# A two-helix minibinder on a LytTR-type domain from Emticicia

The target is an HTH LytTR-type domain-containing protein from the bacterium Emticicia, and the sequence shown may be only one domain of it. Domains of this family typically bind DNA.

Target sequence: MQLKNTQQICHLEGSINYTIVHFNTGRKEVLAYTLKKCEALLDESDSGHFIRIHKSFLVNKSSIKEIKPRPLNKVVLYSGIELPLARRRNKFNLEDPNNLLHTEK

The binder is a minibinder of 77 residues. Its first helix and its second, longer helix are joined by a short loop around positions 19 and 20, and all three parts face the target.

Starting binder sequence: QNYNAEEIPEAFIREFNSLGSEDQDAGIRFFEKFMRLKRRLKRNPLSEEERREIEARAIALFRRFQRRIRESIRRRQ

Computed backbone of the complex, before any changes:
């Protein structure tokens, strides 16, 4: 089983029983999967393109404009949306010269 | 169809994709209100009457959402 149109996905937003898929067009879909399940499916079909930045957010790397390090802990998307970045997930190795979040905790 | 509260999240997902883009935010708000009511059913000690009242509100909320979907489809035709 695979998620569809994954290259058009901007980010995914998780809730307890469902996930909202946010597409680059602004359109949304709702899936009967947890964010953890969506992450696993994308790791199988689209490995390396999505990154979990928060318990509630999984983001297409292509959508990331900037990562704001501590104390702000935000991921800024090219759309202008800012998403929270969890401290324990700051080991990302993003190709951004200002990205300090992949340092050891 | 006669839904119980356990079946409504899946029914919502099936029908949500029929909304036009202009109605999706409202659809998500309906769904979020429904899920708050459902959490009350699962986590709070409730009398039988309180349970019936919350279930009736959740079903009514879903029926309002279904009307929104029918209106959205009709506007696009």
């Amino acid at each position: 089983m695979q998620l569809k149109n994954t290259q058009q996905i901007c980010h995914l937003e998780g809730s307890i029983n469902y996930t909202i898929v946010h597409f680059n067009t602004g359109r949304k879909e709702v899936l009967a999967y947890t964010l953890k399940k969506c992450e696993a499916l994308l790791d199988e079909s689209d490995s390396g393109h999505f990154i979990r930045i928060h318990k509630s957010f999984l983001v297409n790397k292509s959508s990331i404009k900037e990562i704001k390090p501590r104390p702000l802990n935000k991921v800024v998307l090219y759309s202008g949306i800012e998403l929270p970045l969890a401290r324990r997930r700051n080991k990302f190795n993003l190709e951004d010269p200002n990205n300090l979040l992949h340092t050891e905790k | 169809q006669n839904y119980n509260a356990e079946e409504i999240p899946e029914a919502f997902i099936r029908e949500f994709n029929s909304l036009g883009s202009e109605d999706q935010d409202a659809g998500i708000r309906f769904f979020e209100k429904f899920m708050r009511l459902k959490r009350r059913l699962k986590r709070n000690p409730l009398s039988e009457e309180e349970r019936r009242e919350i279930e009736a509100r959740a079903i009514a909320l879903f029926r309002r959402f279904q009307r929104r979907i029918r209106e959205s489809i009709r506007r696009r035709q």

The structures and the binding outcomes described here are all computed; none has been measured at the bench.

The site combines a strand edge with nearby loops. Target residues R27, K28, E29 and V30 run along one strand, I20 lies on another, and Y18 and A32 sit in loops. The surface therefore offers greasy patches (I20, V30, A32), an aromatic ring (Y18) and charges of both signs. In the starting model, I13 and F16 on the binder's first helix cover V30 and its neighbors. L19 in the loop hydrogen-bonds to R27 through its backbone. On the second helix, S21 and Q24 meet R27 and K28, D25 pairs with K28, I28 rests on I20, and F31 lies against Y18. This starting binder is the first reference. Each design below is compared with the reference of its moment and replaces it only where the text says so.

1. The first design makes one swap, F to W at position 16, on the binder's first helix. In the reference, F16 lies against K28, E29 and V30 of the target. The likely effect of F to W at position 16 is that binding gets much weaker, so F16 stays. The model finds no dependable placement for the variant, and no new contacts can be read from it. A plausible reason is size: tryptophan is bulkier than phenylalanine, and the space over this strand may not admit it.

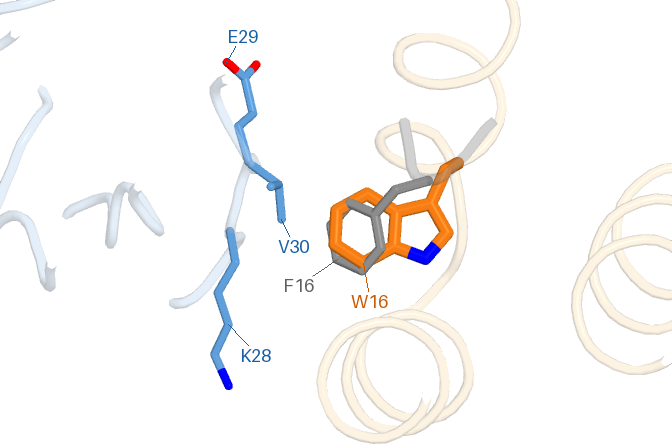
F to W at position 16, laid onto the earlier design's pose, with the old side chain in gray, the new one in orange and target residues K28, E29 and V30 in blue. Dashes in these pictures mark polar contacts in a single prediction; a bond that most other predictions lack is treated as absent in the text.

2. The next design carries F to H at position 12, one turn earlier on the first helix. F12 makes only light contact with the target's V30. Predicted consequence of F to H at position 12: weakened binding. The reference keeps F12. The new side chain has no reliably modelled position. Histidine is still a ring, but a smaller and more polar one, which probably suits a greasy neighbor such as V30 less well.

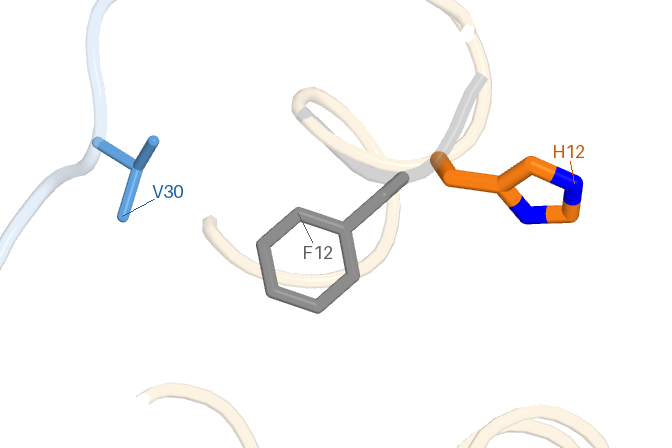
F to H at position 12, with target residue V30.

3. The same position is swapped again, this time F to Y at position 12. The starting point is unchanged, with F12 grazing V30 on the target. Carrying F to Y at position 12, the binder is probably a weaker binder than the reference, which is left as it was. Here too the model gives no trustworthy view of the new contacts. Tyrosine keeps the aromatic ring and adds a hydroxyl group, so the added polarity beside V30 may be what costs binding.

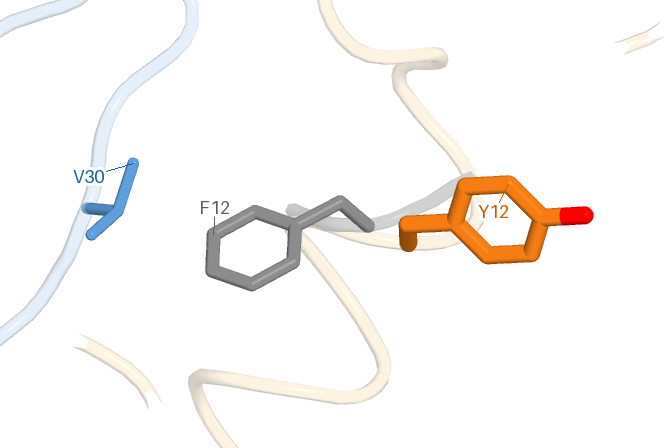
F to Y at position 12, with target residue V30.

4. This design moves to the loop, with L to D at position 19. L19 hydrogen-bonds to the target's R27 through its backbone, not its side chain. If L to D is made at position 19, the binder is predicted to bind the target much worse, and L19 remains in the reference. No confident arrangement emerges for D19. A negative charge close to R27 might look attractive on paper, and the backbone bond does not by itself require leucine. The contacts therefore leave the size of this loss unexplained.

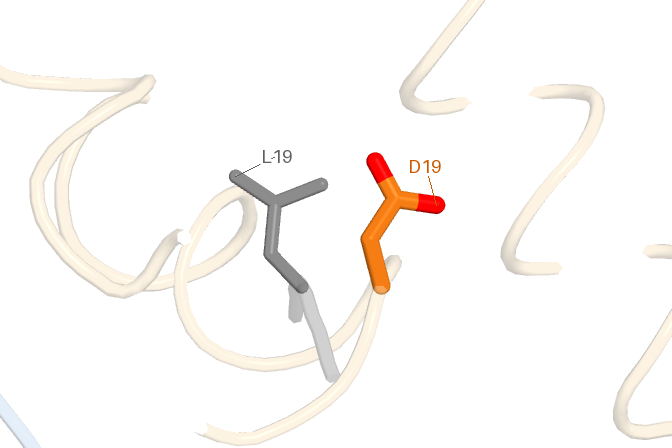
L to D at position 19, laid onto the earlier design's pose, with no target residue close enough to be drawn.

5. On the second helix, the swap is E to K at position 32. E32 just brushes the target's Y18. The likely effect of E to K at position 32 is that binding gets stronger. This design becomes the new reference, and K32 is carried forward. The lysine now forms a salt bridge with E13 of the target. The inference is simple charge matching: a positive side chain suits the neighborhood of an acidic target residue, where the original glutamate carried the same sign as E13.

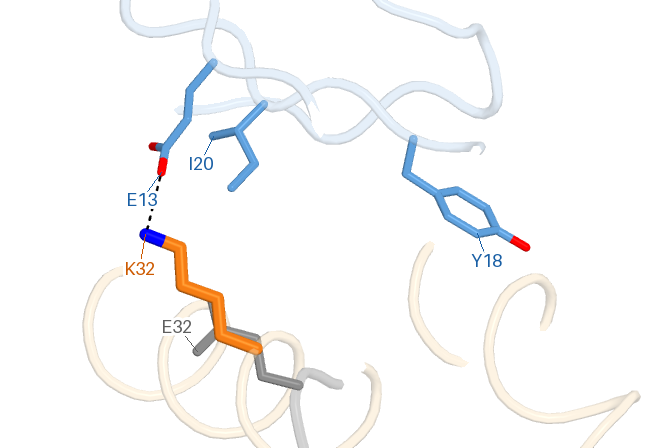
E to K at position 32, with target residues E13, Y18 and I20.

6. The next swap is S to D at position 21, at the start of the second helix. S21 hydrogen-bonds to the target's R27. Predicted consequence of S to D at position 21: weakened binding. S21 is retained. The aspartate does form a salt bridge with R27, which makes the result instructive: a charged pair in the model does not guarantee a gain over the hydrogen bond it replaces. The contacts do not show where the cost arises.

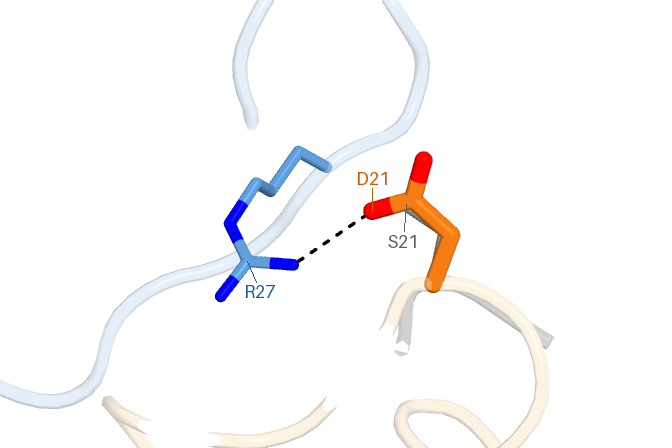
S to D at position 21, with target residue R27.

7. Farther along the second helix comes F to I at position 31. F31 lies against Y18 and V30 of the target. Carrying F to I at position 31, the binder is probably a weaker binder than the reference, so F31 stays. The isoleucine touches the same two target residues, so the list of partners does not account for the loss. What has gone is the aromatic ring, and its broad, flat face may suit Y18 better than a branched aliphatic chain does.

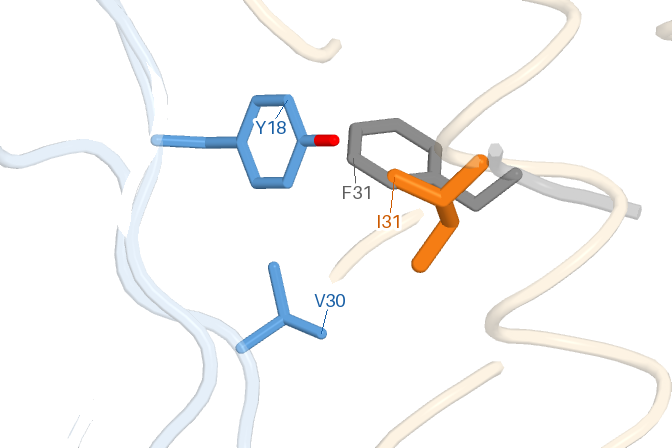
F to I at position 31, with target residues Y18 and V30.

8. This design has D to Y at position 25, also on the second helix. D25 forms a salt bridge with the target's K28. If D to Y is made at position 25, the binder is predicted to bind the target much worse, and the reference does not change. The model offers no firm pose for the tyrosine. The likely reason is the loss of charge: tyrosine is normally neutral and cannot replace the ionic pairing with K28.

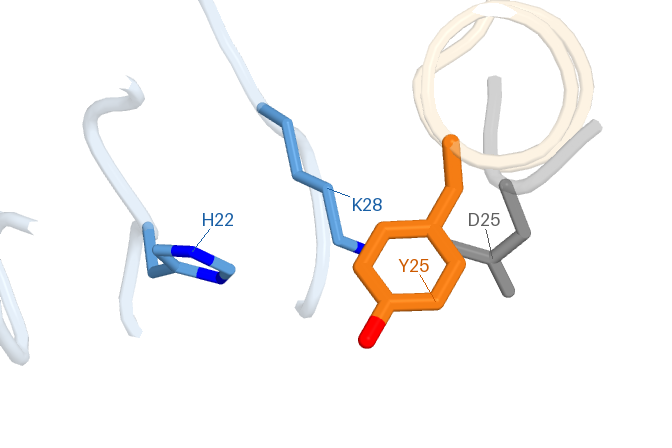
D to Y at position 25, laid onto the earlier design's pose, with target residues H22 and K28.

9. Back on the first helix, the swap is I to V at position 13. I13 sits against Y18, V30 and A32 of the target. The likely effect of I to V at position 13 is that binding gets weaker, and I13 is kept. The valine still meets Y18 and V30 but no longer reaches A32. Valine is one carbon smaller than isoleucine, so the lost reach probably explains at least part of the result.

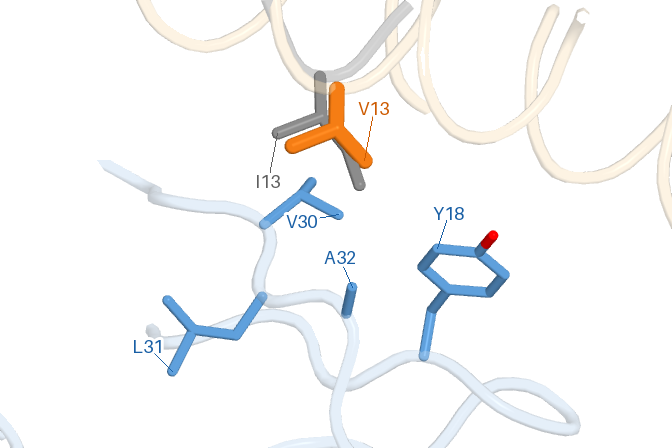
I to V at position 13, with target residues Y18, V30, L31 and A32.

10. Position 12 returns with a third replacement, F to L. In the current reference, F12 rests on the target's V30. Predicted consequence of F to L at position 12: strongly weakened binding. F12 stays once more. The leucine holds no lasting contact with the target. Because leucine is greasy, polarity cannot be the whole story here. Taken with histidine and tyrosine, it suggests that this spot wants a ring that is both large and nonpolar.

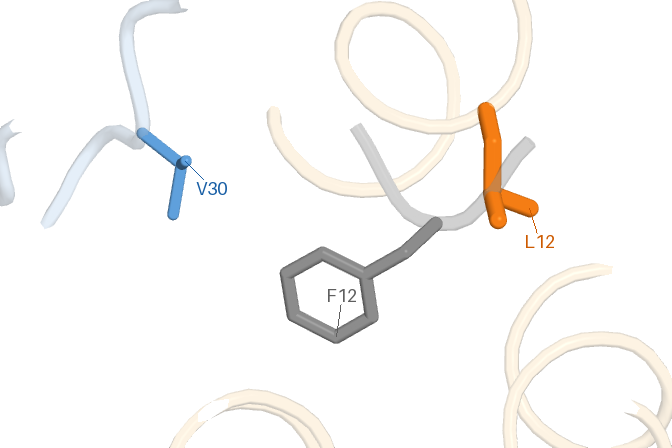
F to L at position 12, with target residue V30.

11. Position 21 is also revisited, with S to A. The serine's hydrogen bond to the target's R27 is again what is at stake. Carrying S to A at position 21, the binder is probably a weaker binder than the reference, and S21 holds its place. The alanine only skims R27. It has no polar group to offer, so the lost hydrogen bond is a reasonable explanation for this variant.

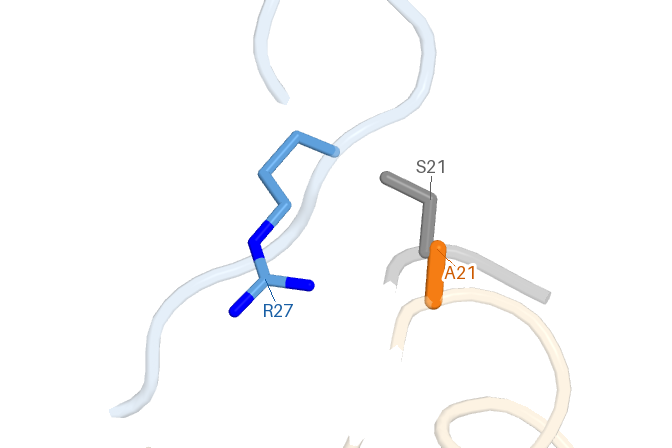
S to A at position 21, with target residue R27.

12. Next comes F to Y at position 31, where the phenylalanine covers Y18 and V30 of the target. If F to Y is made at position 31, the binder is predicted to bind the target much worse, so F31 remains. The tyrosine's contacts cannot be read with confidence. The ring is preserved, so the added hydroxyl is the likely problem, since it brings polarity and a little extra length to a greasy contact.

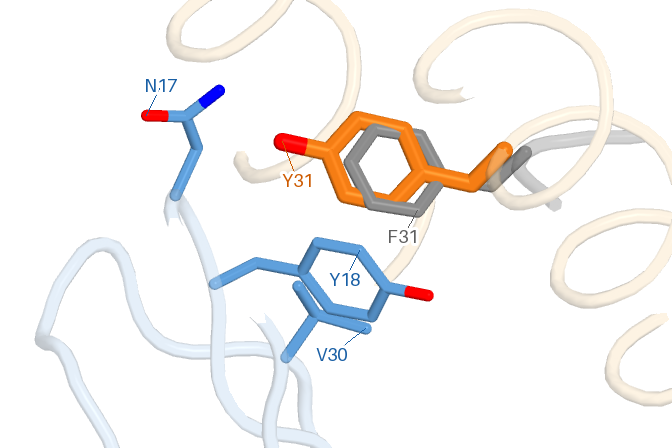
F to Y at position 31, with target residues N17, Y18 and V30.

13. The swap here is Q to R at position 24, on the second helix. Q24 lies along R27 and K28 of the target, and its side chain hydrogen-bonds to the backbone of K28. The likely effect of Q to R at position 24 is that binding gets much weaker, and Q24 is kept. No settled pose appears for the arginine. Charge offers a plain reason: it puts a positive group beside two positive target residues.

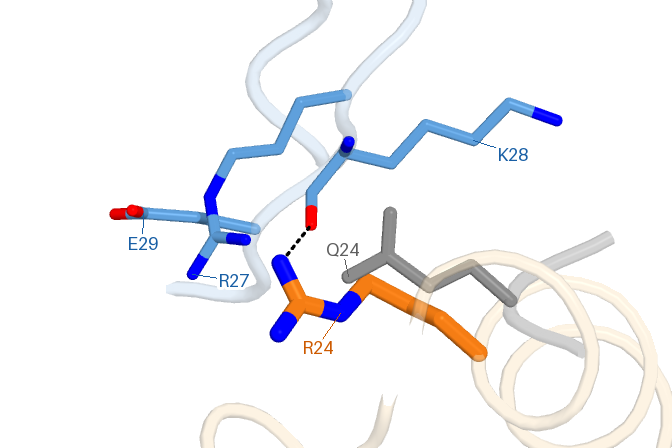
Q to R at position 24, with target residues R27, K28 and E29.

14. Toward the far end of the interface, the swap is R to N at position 39, on the second helix. R39 makes only slight contact with S15 and I16 of the target. Predicted consequence of R to N at position 39: strengthened binding. The design becomes the reference, with N39 joining K32. The asparagine hydrogen-bonds to the target's N17. A short, polar, uncharged side chain seems to suit this polar neighbor better than a long charged one.

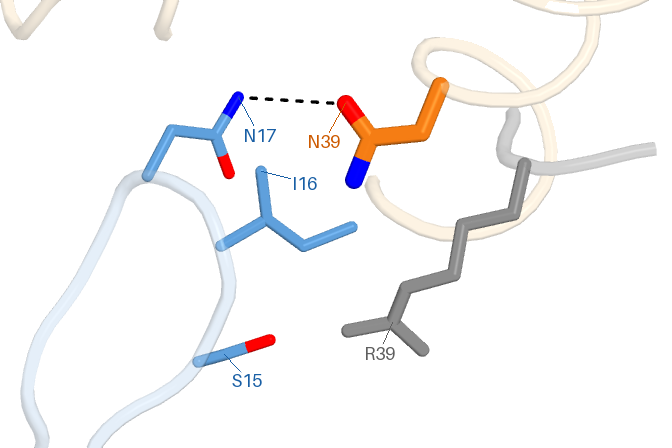
R to N at position 39, with target residues S15, I16 and N17.

15. One turn earlier on the same helix is M to A at position 35. M35 rests on the target's Y18. Carrying M to A at position 35, the binder is probably no different a binder from the reference, which keeps M35. The alanine still touches Y18. Elsewhere, I13 gains contact with Y18, while N39 trades its hydrogen bond to the target's N17 for contact with I16. These small shifts may offset one another, and the methionine's extra bulk appears to matter little.

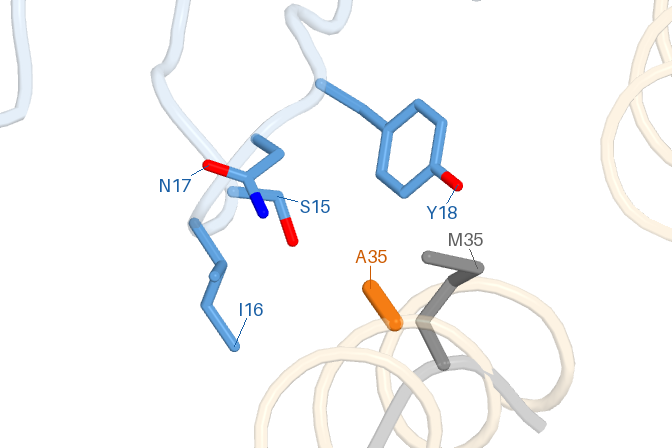
M to A at position 35, with target residues S15, I16, N17 and Y18.

16. This design has N to D at position 17 of the binder, on the first helix. The binder's N17 hydrogen-bonds to the target's R27 through its backbone, lies against E29, and uses its side chain to hydrogen-bond to the backbone of V30. If N to D is made at position 17, the binder is predicted to bind the target worse, and N17 stays. The aspartate keeps no steady contact, and L19 loses its backbone bond to R27 as well. A new negative charge near the target's E29 is a likely cause.

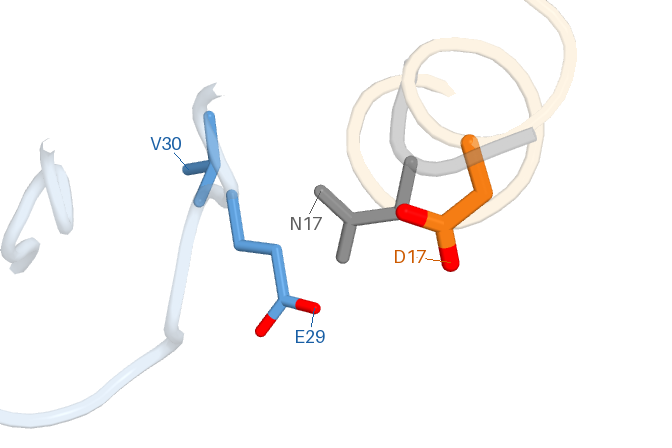
N to D at position 17, with target residues E29 and V30.

17. In the loop, the swap is G to W at position 20. G20 comes only marginally close to the target's R27. The likely effect of G to W at position 20 is that binding gets much weaker, and the glycine is retained. The tryptophan finds no stable partner. F16 loses K28 and E29, and L19 loses its bond to R27, while N17 gains contact with V30 and R43 with I16. Glycine has no side chain, so the sudden bulk probably pushes the neighboring contacts out of place.

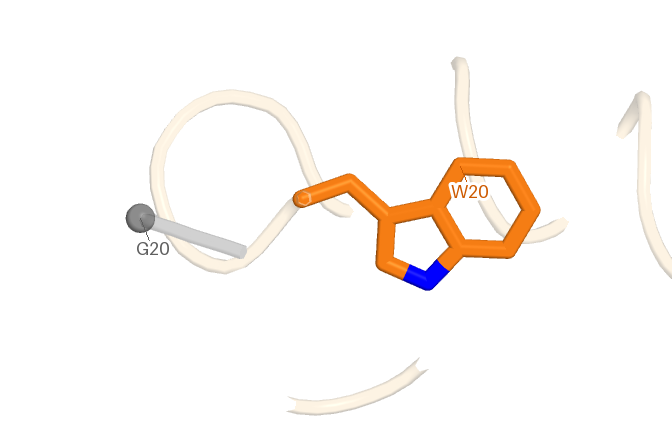
G to W at position 20, with the old binder laid onto the new pose and no target residue close enough to be drawn.

18. The last design returns to position 16 with F to L. F16 covers K28, E29 and V30 of the target. Predicted consequence of F to L at position 16: strengthened binding. L16 is carried forward into the reference. The leucine keeps only V30, so a tally of contacts would not have foretold the gain. Beside the large loss with tryptophan, it suggests that a smaller greasy side chain fits better here.

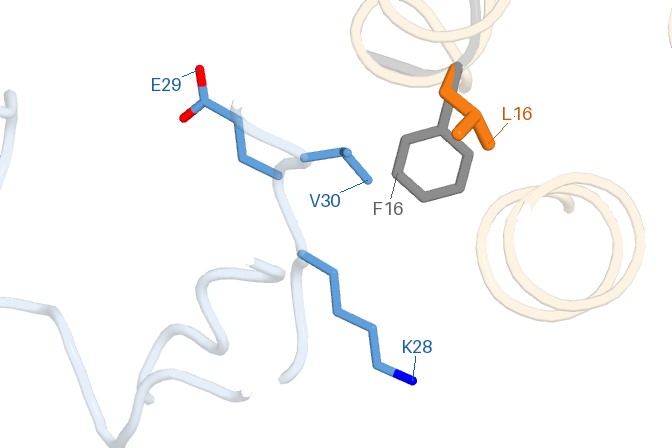
F to L at position 16, with target residues K28, E29 and V30.

The best design overall is this last one, which joins K32, N39 and L16. It is predicted to bind far better than the starting binder, and its modelled interface is confident.

Final binder sequence: QNYNAEEIPEAFIRELNSLGSEDQDAGIRFFKKFMRLKNRLKRNPLSEEERREIEARAIALFRRFQRRIRESIRRRQ

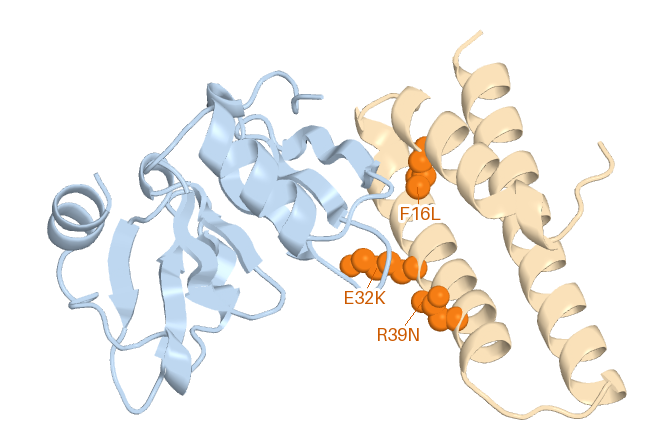
The whole final complex, with the target in pale blue, the binder in pale orange and the side chains that differ from the start as orange spheres.

What this target wants, as far as the predictions show, is a greasy core framed by well-matched polar contacts. On the first helix, they favor isoleucine at position 13 and leucine at 16, both against V30, with phenylalanine at 12. Position 16 gains from less bulk, while 12 accepts neither a polar ring nor leucine. Asparagine at 17 should stay uncharged, near E29. In the loop, the predictions favor leucine at 19, for reasons the contacts leave open, and glycine at 20, where bulk is best avoided.

On the second helix, charge and polarity need to match the target locally. Position 24 favors neutral glutamine beside R27 and K28, position 25 an acid facing K28, and position 32 a base facing E13. Serine at 21 outdoes both alanine and aspartate, so a salt bridge to R27 is not automatically an improvement. Position 31 favors phenylalanine over isoleucine or tyrosine, which points to a ring without a hydroxyl against Y18. Position 39 favors a short polar side chain near the target's N17, and position 35 tolerates either methionine or alanine. Positions such as 19, 25 and 39 rest on a single replacement each, so those preferences are the more tentative ones.